# Editing a minibinder against an NtrC family response regulator

The starting design was an 80-residue helical minibinder set against a DNA-binding NtrC family response regulator from the Rhizobium/Agrobacterium group.

Target sequence: MQADEVETILVASSDALQRSMIAKYLRECGYSVIEATGFDDARIAIGHYEVDVVVSDTQMRDGTGFDLSTYIRSRHLDIEIILTQSLVKTAQVAGDLCEQGPLDQPYHPQRLVDEIKRLRAVR

Starting binder: MEEESEEREEEREKALEILKYLAEALFENGDDKELQKLFLKIFKKLKKKFKDDEELQEKIEFVYTLMKHRNKRLQKKKKQ

Here is the predicted structure of the unmutated complex.
């Protein structure tokens, strides 16, 4: 198995419905998913696990997704972060991640990087 | 008036619970067509009933969007 591909996603959200359903959906697609209930929880998880991608709400009870992005940068971590402003956008991001998948297909396109760049513009 | 407000708040909580339960059942039962039809029927009813509740509409739309992506993905795998 290739160790270089996206295999672990951290879902950071203070909304239990959003967090649990996104996690179930992404796990069904083959990803390892870590759930974080907020900024501090996400920060601690990043320190304990090898996270490839973070999908985070922009607003959380104890911090923002921007605070989390700053934390990731300040620690020089090789983690991509996707910030979402709405529940519908979060579902779309999850759909995109599952379309590309970790290792479900012999010819896995590298469209995830391009999609992350587009979503990082706070869309 | 306060009694009506509390009844409405309870209805909102039940609506979210029904959606969550149906979504979880769909995750456990793949592409069960009867569950998919029931989910769509319930989704449409809740969208109408709580038309003016912006927060609930957002949660309803989220669940629908996620299940729509899931159904699309499951249909692709069956064709393969």
């Amino acid at each position: 198995m290739q160790a270089d591909e996206v295999e672990t996603i951290l879902v950071a959200s203070s909304d239990a419905l959003q967090r649990s359903m996104i996690a179930k959906y992404l796990r069904e697609c083959g990803y390892s998913v870590i759930e974080a209930t907020g900024f501090d929880d996400a920060r601690i998880a990043i320190g304990h696990y090898e996270v490839d991608v973070v999908v985070s709400d922009t607003q959380m009870r104890d911090g923002t997704g921007f605070d989390l992005s700053t934390y990731i940068r300040s620690r020089h971590l090789d983690i991509e972060i996707i910030l979402t402003q709405s529940l519908v956008k979060t579902a779309q991001v999850a759909g995109d991640l599952c379309e590309q998948g970790p290792l479900d297909q012999p010819y896995h396109p590298q469209r995830l990087v391009d999609e992350i760049k587009r979503l990082r513009a706070v869309r | 008036m306060e009694e009506e407000s509390e009844e409405r708040e309870e209805e909102r909580e039940k609506a979210l619970e029904i959606l969550k339960y149906l979504a979880e059942a769909l995750f456990e039962n793949g592409d069960d067509k009867e569950l998919q039809k029931l989910f769509l029927k319930i989704f449409k009813k809740l969208k109408k009933k709580f038309k003016d509740d912006e927060e609930l509409q957002e949660k309803i739309e989220f669940v629908y969007t996620l299940m729509k992506h899931r159904n699309k993905r499951l249909q692709k795998k069956k064709k393969q």

The binder met the target with its first and third helices. Binder F62 and L66 lay on a largely nonpolar patch around target M21, I22 and A91, while binder F27 rested against target K24, Y25 and E28. Salt bridges reached target D15, K24, E28 and E99. All structures and outcomes here were predicted by computer, and none was checked by experiment.

## Round 1: E24D and F27L

Binder E24 formed a salt bridge with target K24, and binder F27 lay against target K24, Y25 and E28. The variant was predicted to bind far less tightly than the starting design. No reliable pose emerged. Leucine may have covered too little of the ring's footprint, though both residues changed together.

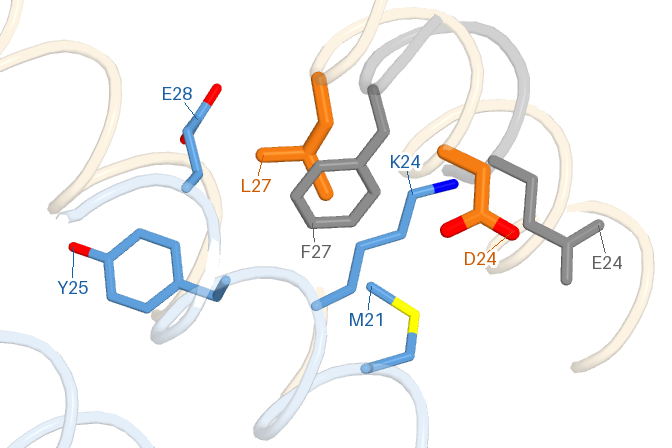
F27L and E24D near target M21, K24, Y25 and E28, with old side chains gray, new ones orange and target residues blue. Throughout, dashed lines are the polar contacts of just the one model drawn; the discussion ignores those that don't recur across predictions.

## Round 2: E24D and L66V

E24D was now paired with an edit at binder L66, which touched target M21, I22, Y25 and A91. The prediction was stronger binding, making this the current lead. D24 kept its salt bridge, pointing to F27L as the earlier problem. V66 lost only target I22. Binder H69 and R70 gained backbone hydrogen bonds to target Y25, while binder R73 traded its bridge to target E28 for a hydrogen bond to target C98's backbone. The smaller valine perhaps let the helix settle differently.

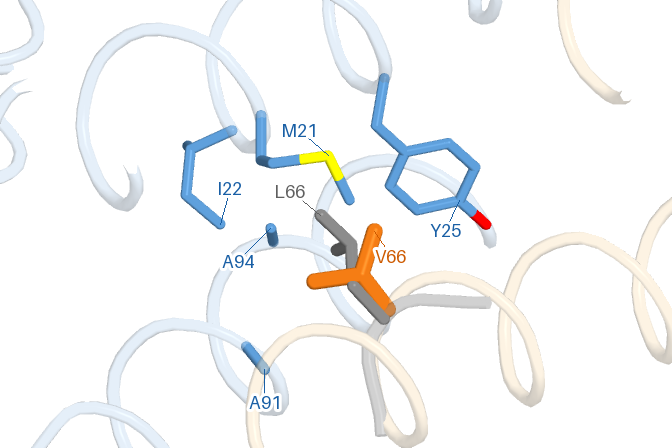
L66V beside target M21, I22, Y25 and A91.

## Round 3: M1S and K76R

Binder M1 had no lasting target contact, and binder K76 paired with target E99. Together, the edits improved predicted binding and were carried forward. S1 stayed free and R76 kept the bridge. Arginine's broad charged group may suit glutamate better, but neither edit was tried alone.

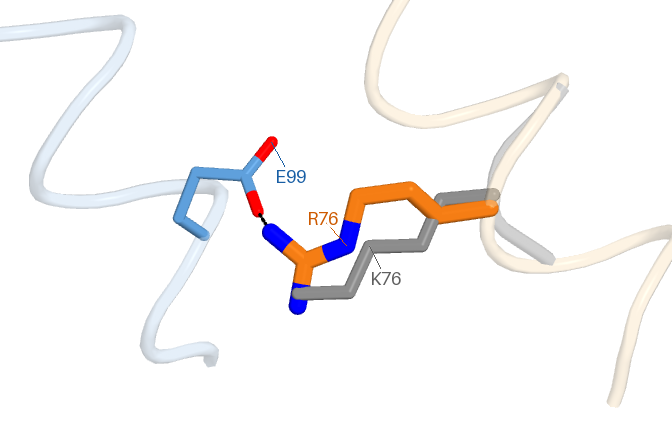
K76R beside target E99.

## Round 4: I42T and D52Y

Neither binder I42, in the second helix, nor D52, in a loop, engaged the target. The modelled effect was about neutral, and the current lead stood. Both replacements also stayed off the interface, which probably explained the result.

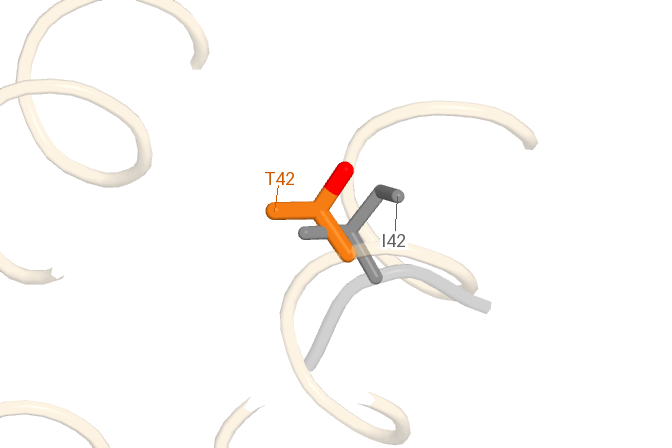
I42T, with no target residue close enough to draw.

## Round 5: E3P, K20V and L40I

Of these binder residues, only K20 touched the target, at L17. Essentially no effect on affinity was expected, and the edits were dropped. V20 merely grazed target L17 and M21, and binder F27 picked up target M21. Position 20 seemed peripheral.

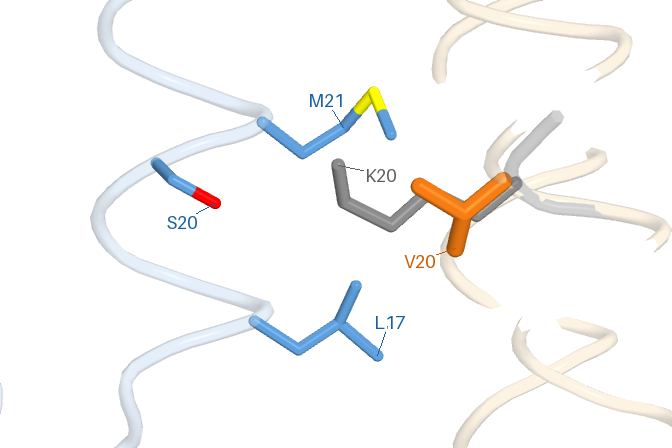
K20V near target L17, S20 and M21.

## Round 6: E61G and V63E

Binder E61 brushed target V88, and binder V63 rested on target L17. The prediction put this variant far behind the current lead. It had no dependable pose. Glycine can destabilize a helix, and glutamate would put charge against a greasy surface, so either could have been responsible.

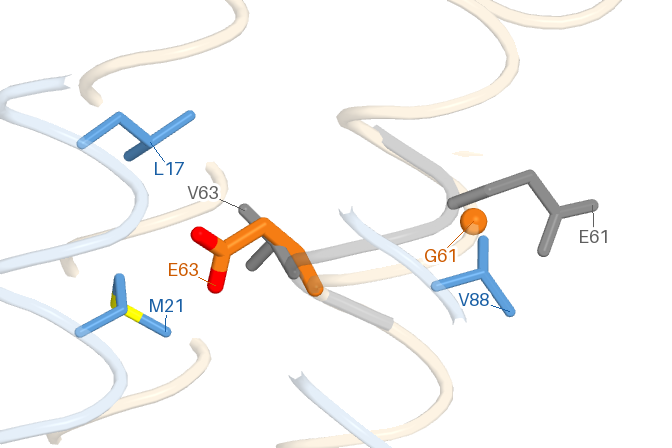
V63E and E61G laid onto the earlier pose, near target L17, M21 and V88.

## Round 7: D24A and F62L

Binder D24 bridged to target K24, while binder F62 nestled among target L17, Q18, M21, I22, L87 and A91. This variant was modelled as binding much less tightly than the current lead. A24 lost the bridge, and L62 no longer reached target M21, I22 or A91. Both an underfilled pocket and a missing charge pair plausibly contributed.

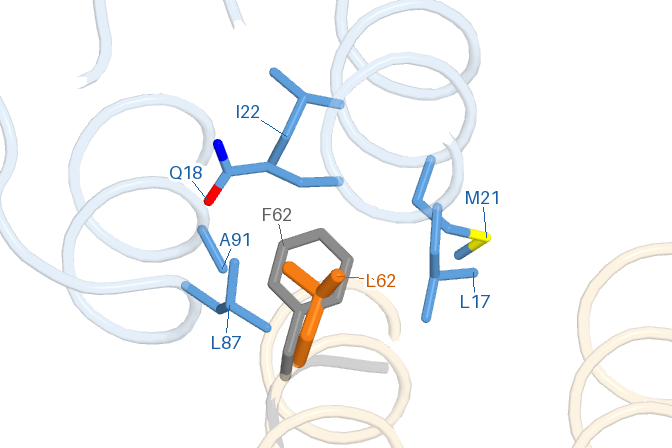
F62L among target L17, Q18, M21, I22, L87 and A91.

## Round 8: K20R, R70K and R76A

Binder K20 touched target L17, binder R70 engaged target Y25 and bridged to E28, and binder R76 bridged to target E99. The forecast was greatly weakened binding. No trustworthy pose remained. Alanine could not pair with glutamate, and lysine may have replaced arginine's flat charged group poorly.

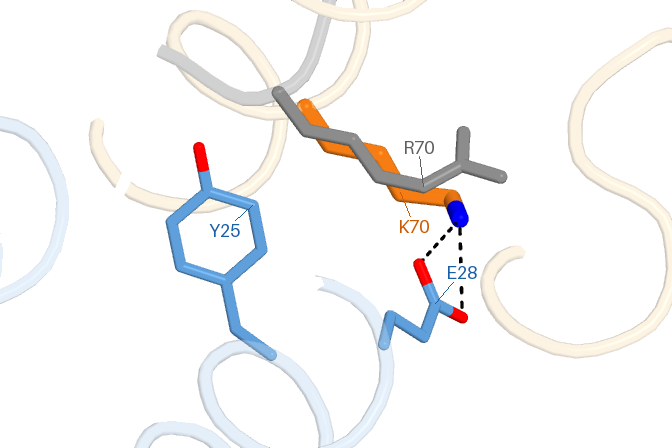
R70K beside target Y25 and E28.

## Round 9: F27R and H69K

Binder F27 covered target K24, Y25 and E28, while binder H69 touched target Y25 and G95. Introducing both edits severely impaired predicted binding. The pose became uncertain. Flexible, charged side chains were probably poor substitutes for rings beside the target's tyrosine.

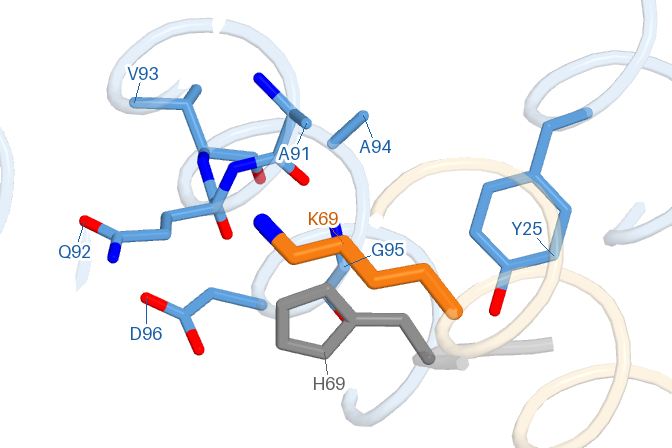
H69K laid onto the earlier pose, near target Y25, A91, Q92 and G95.

## Round 10: F62R and R73V

Binder F62 filled the nonpolar pocket, and binder R73 met target C29 and C98. The computed effect was strongly unfavorable. No convincing pose was found. Burying arginine's charge would likely be costly, and valine could not supply R73's hydrogen bond.

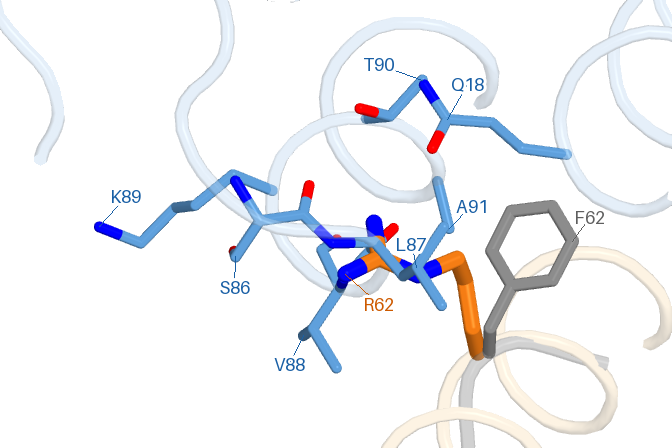
F62R laid onto the earlier pose, near target Q18, L87, V88 and A91.

## Round 11: A23N, E58M and F62M

Binder A23 touched target M21, binder E58 touched target L87, and binder F62 contacted both. The expected effect on affinity was highly detrimental. The binder could not be placed reliably. Methionine, though nonpolar, may have lacked the pocket's shape, and asparagine may have crowded target M21.

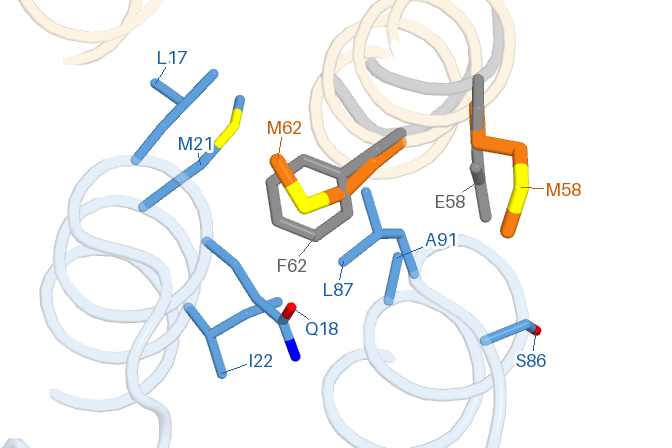
F62M and E58M near target Q18, M21, I22, L87 and A91.

## Round 12: F27V and R76I

Binder F27 lay across target K24, Y25 and E28, and binder R76 paired with target E99. In the model, this variant came out well behind the current lead. It lacked a settled pose, plausibly because valine offered too little surface and isoleucine no charge.

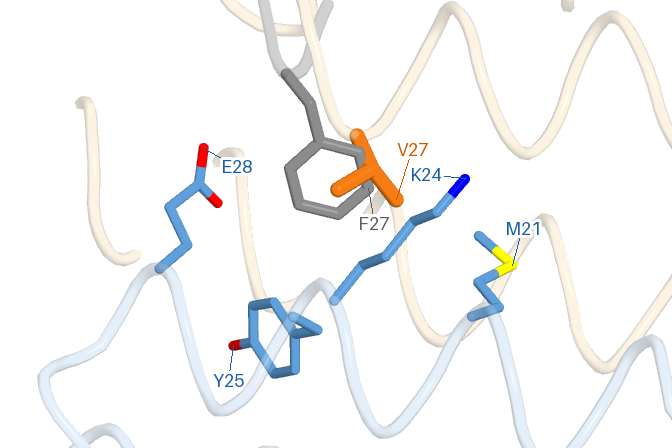
F27V near target M21, K24, Y25 and E28.

## Round 13: L16Q and R70A

Binder L16 skimmed target L17, while binder R70 held target Y25 and E28. The variant was predicted to bind far more loosely than the current lead. Q16 rested on target L17, but A70 made no lasting contact. Binder T65 and V66 also left target A91, suggesting that R70 had helped seat the third helix.

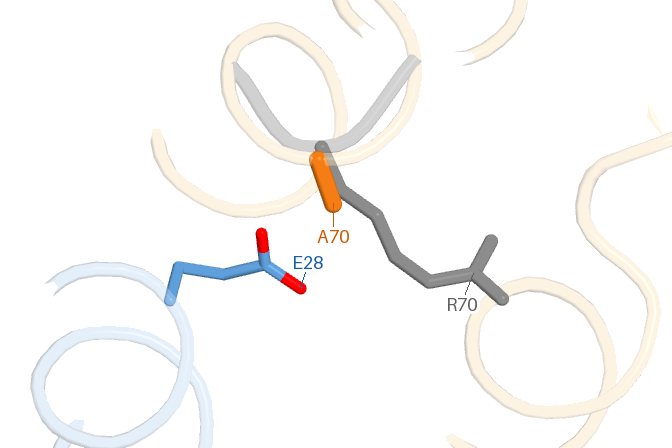
R70A near target E28, with the old binder laid onto the new pose.

## Round 14: F27W and V63L

Binder F27 contacted target K24, Y25 and E28, and binder V63 contacted target L17. The prediction was weaker binding. Both larger residues reached target M21, and W27 hydrogen-bonded to target E28, but binder V66 lost M21. The added bulk may have disturbed the neighboring fit, a reminder that extra contacts need not help.

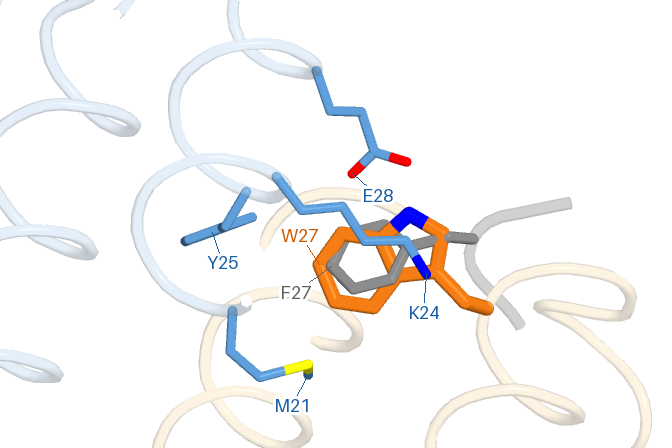
F27W beside target M21, K24, Y25 and E28.

## Round 15: Q36H, H69L and N71R

Binder H69 touched target Y25 and G95, with a backbone hydrogen bond to Y25, while binder Q36 and N71 had no steady partners. These edits improved predicted binding and entered the current lead. L69 only brushed target Y25, A91, Q92 and G95, and H36 and R71 stayed free. Binder F27 gained target M21, and binder E58 hydrogen-bonded to target L87's backbone, while binder K20 and K59 left target L17 and binder R70 lost its hydrogen bond to target Y25. These mixed shifts did not clearly explain the gain.

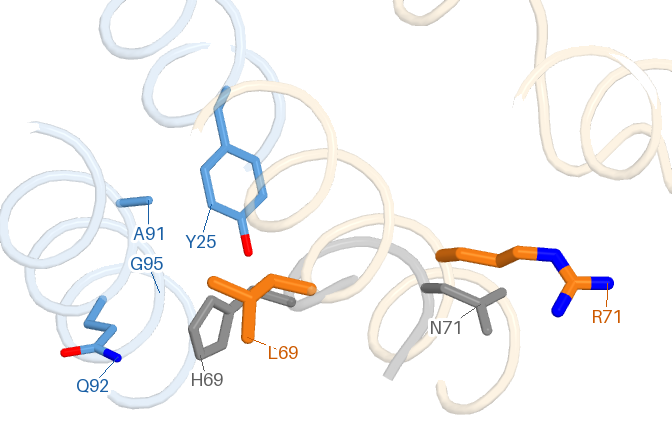
H69L and N71R near target Y25, A91, Q92 and G95.

## Round 16: L26M, E58R and R76H

Binder L26 grazed target M21, binder E58 held target L87, and binder R76 bridged to target E99. The modelled effect was unfavorable. M26 and H76 made no lasting contact, and R58 scarcely reached target L87. Losing the salt bridge and backbone hydrogen bond probably mattered.

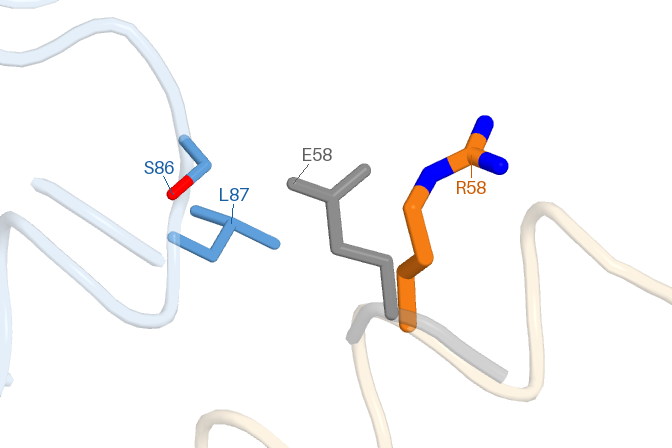
E58R beside target S86 and L87.

## Round 17: L69F and R70H

Binder L69 sat lightly near target Y25 and G95, and binder R70 bridged to target E28. The expected effect on affinity was a large loss. F69 packed against target Y25, A91 and G95, while H70 touched target Y25 and E28 without the bridge. Binder E58 also left target L87, and binder K59 lost its bridge to target D15. Added packing apparently could not offset those losses.

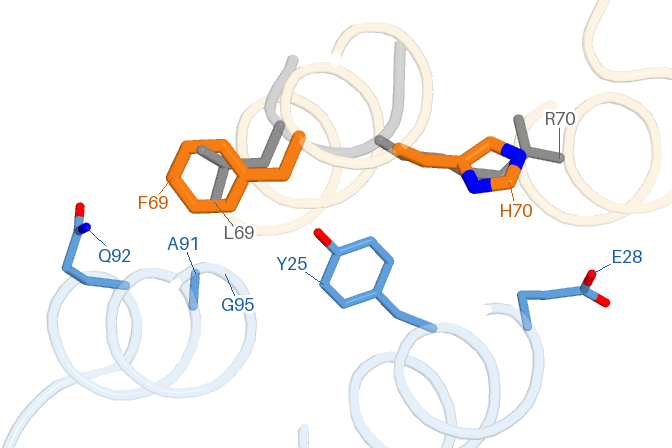
L69F and R70H near target Y25, E28, A91 and G95.

## Round 18: K59E, E61M and F62W

Binder K59 paired with target D15, binder E61 touched target V88, and binder F62 occupied the pocket. This variant was predicted to trail the current lead by a wide margin. No credible pose emerged. Glutamate may have repelled target D15, and tryptophan may have overfilled the pocket.

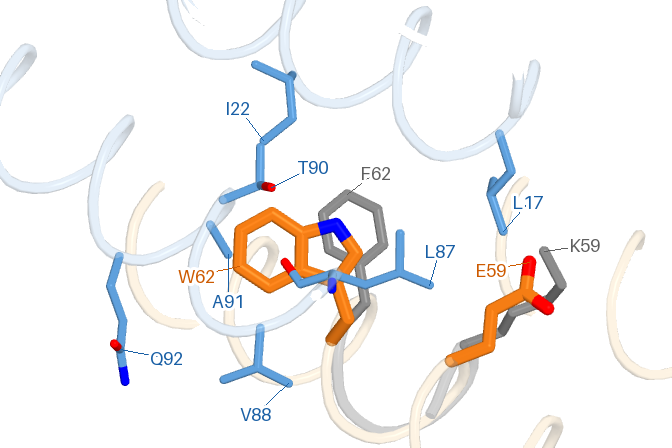
F62W and K59E laid onto the earlier pose, near target L17, I22, L87 and A91.

## The resulting design

The best design came from round 15 and carried M1S, E24D, Q36H, L66V, H69L, N71R and K76R. It was predicted to bind far better than the start, with a confidently modelled interface.

Final binder: SEEESEEREEEREKALEILKYLADALFENGDDKELHKLFLKIFKKLKKKFKDDEELQEKIEFVYTVMKLRRKRLQRKKKQ

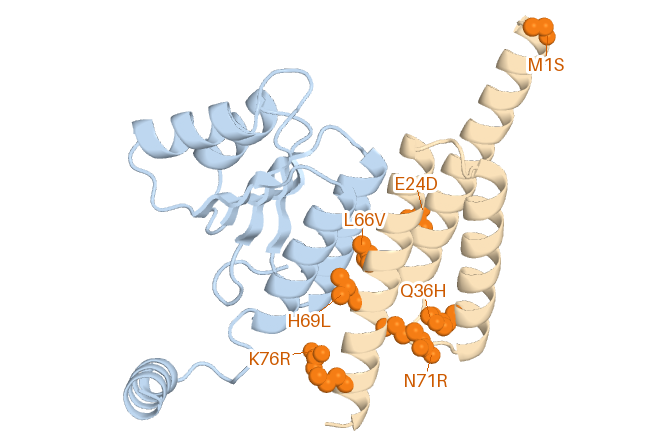
The final complex, with the target pale blue, the binder pale orange and changed side chains as orange spheres.

## What this target wants

The predictions favored a closely fitted nonpolar center. Binder position 62 suited phenylalanine, among target Q18, M21, I22, L87 and A91, as did position 27, across target M21, K24, Y25 and E28. Small binder residues A23, V63 and V66 completed the packing around target M21.

Around that center, the predictions favored complementary charges: binder D24 for target K24, binder K59 for target D15, and binder R70 and R76 for target E28 and E99. Binder E58 added a hydrogen bond to target L87's backbone.

The changes to avoid were replacing either phenylalanine, putting charge or extra bulk into the center, and removing the salt bridges. Because edits always came in groups, each single-position preference remained an inference.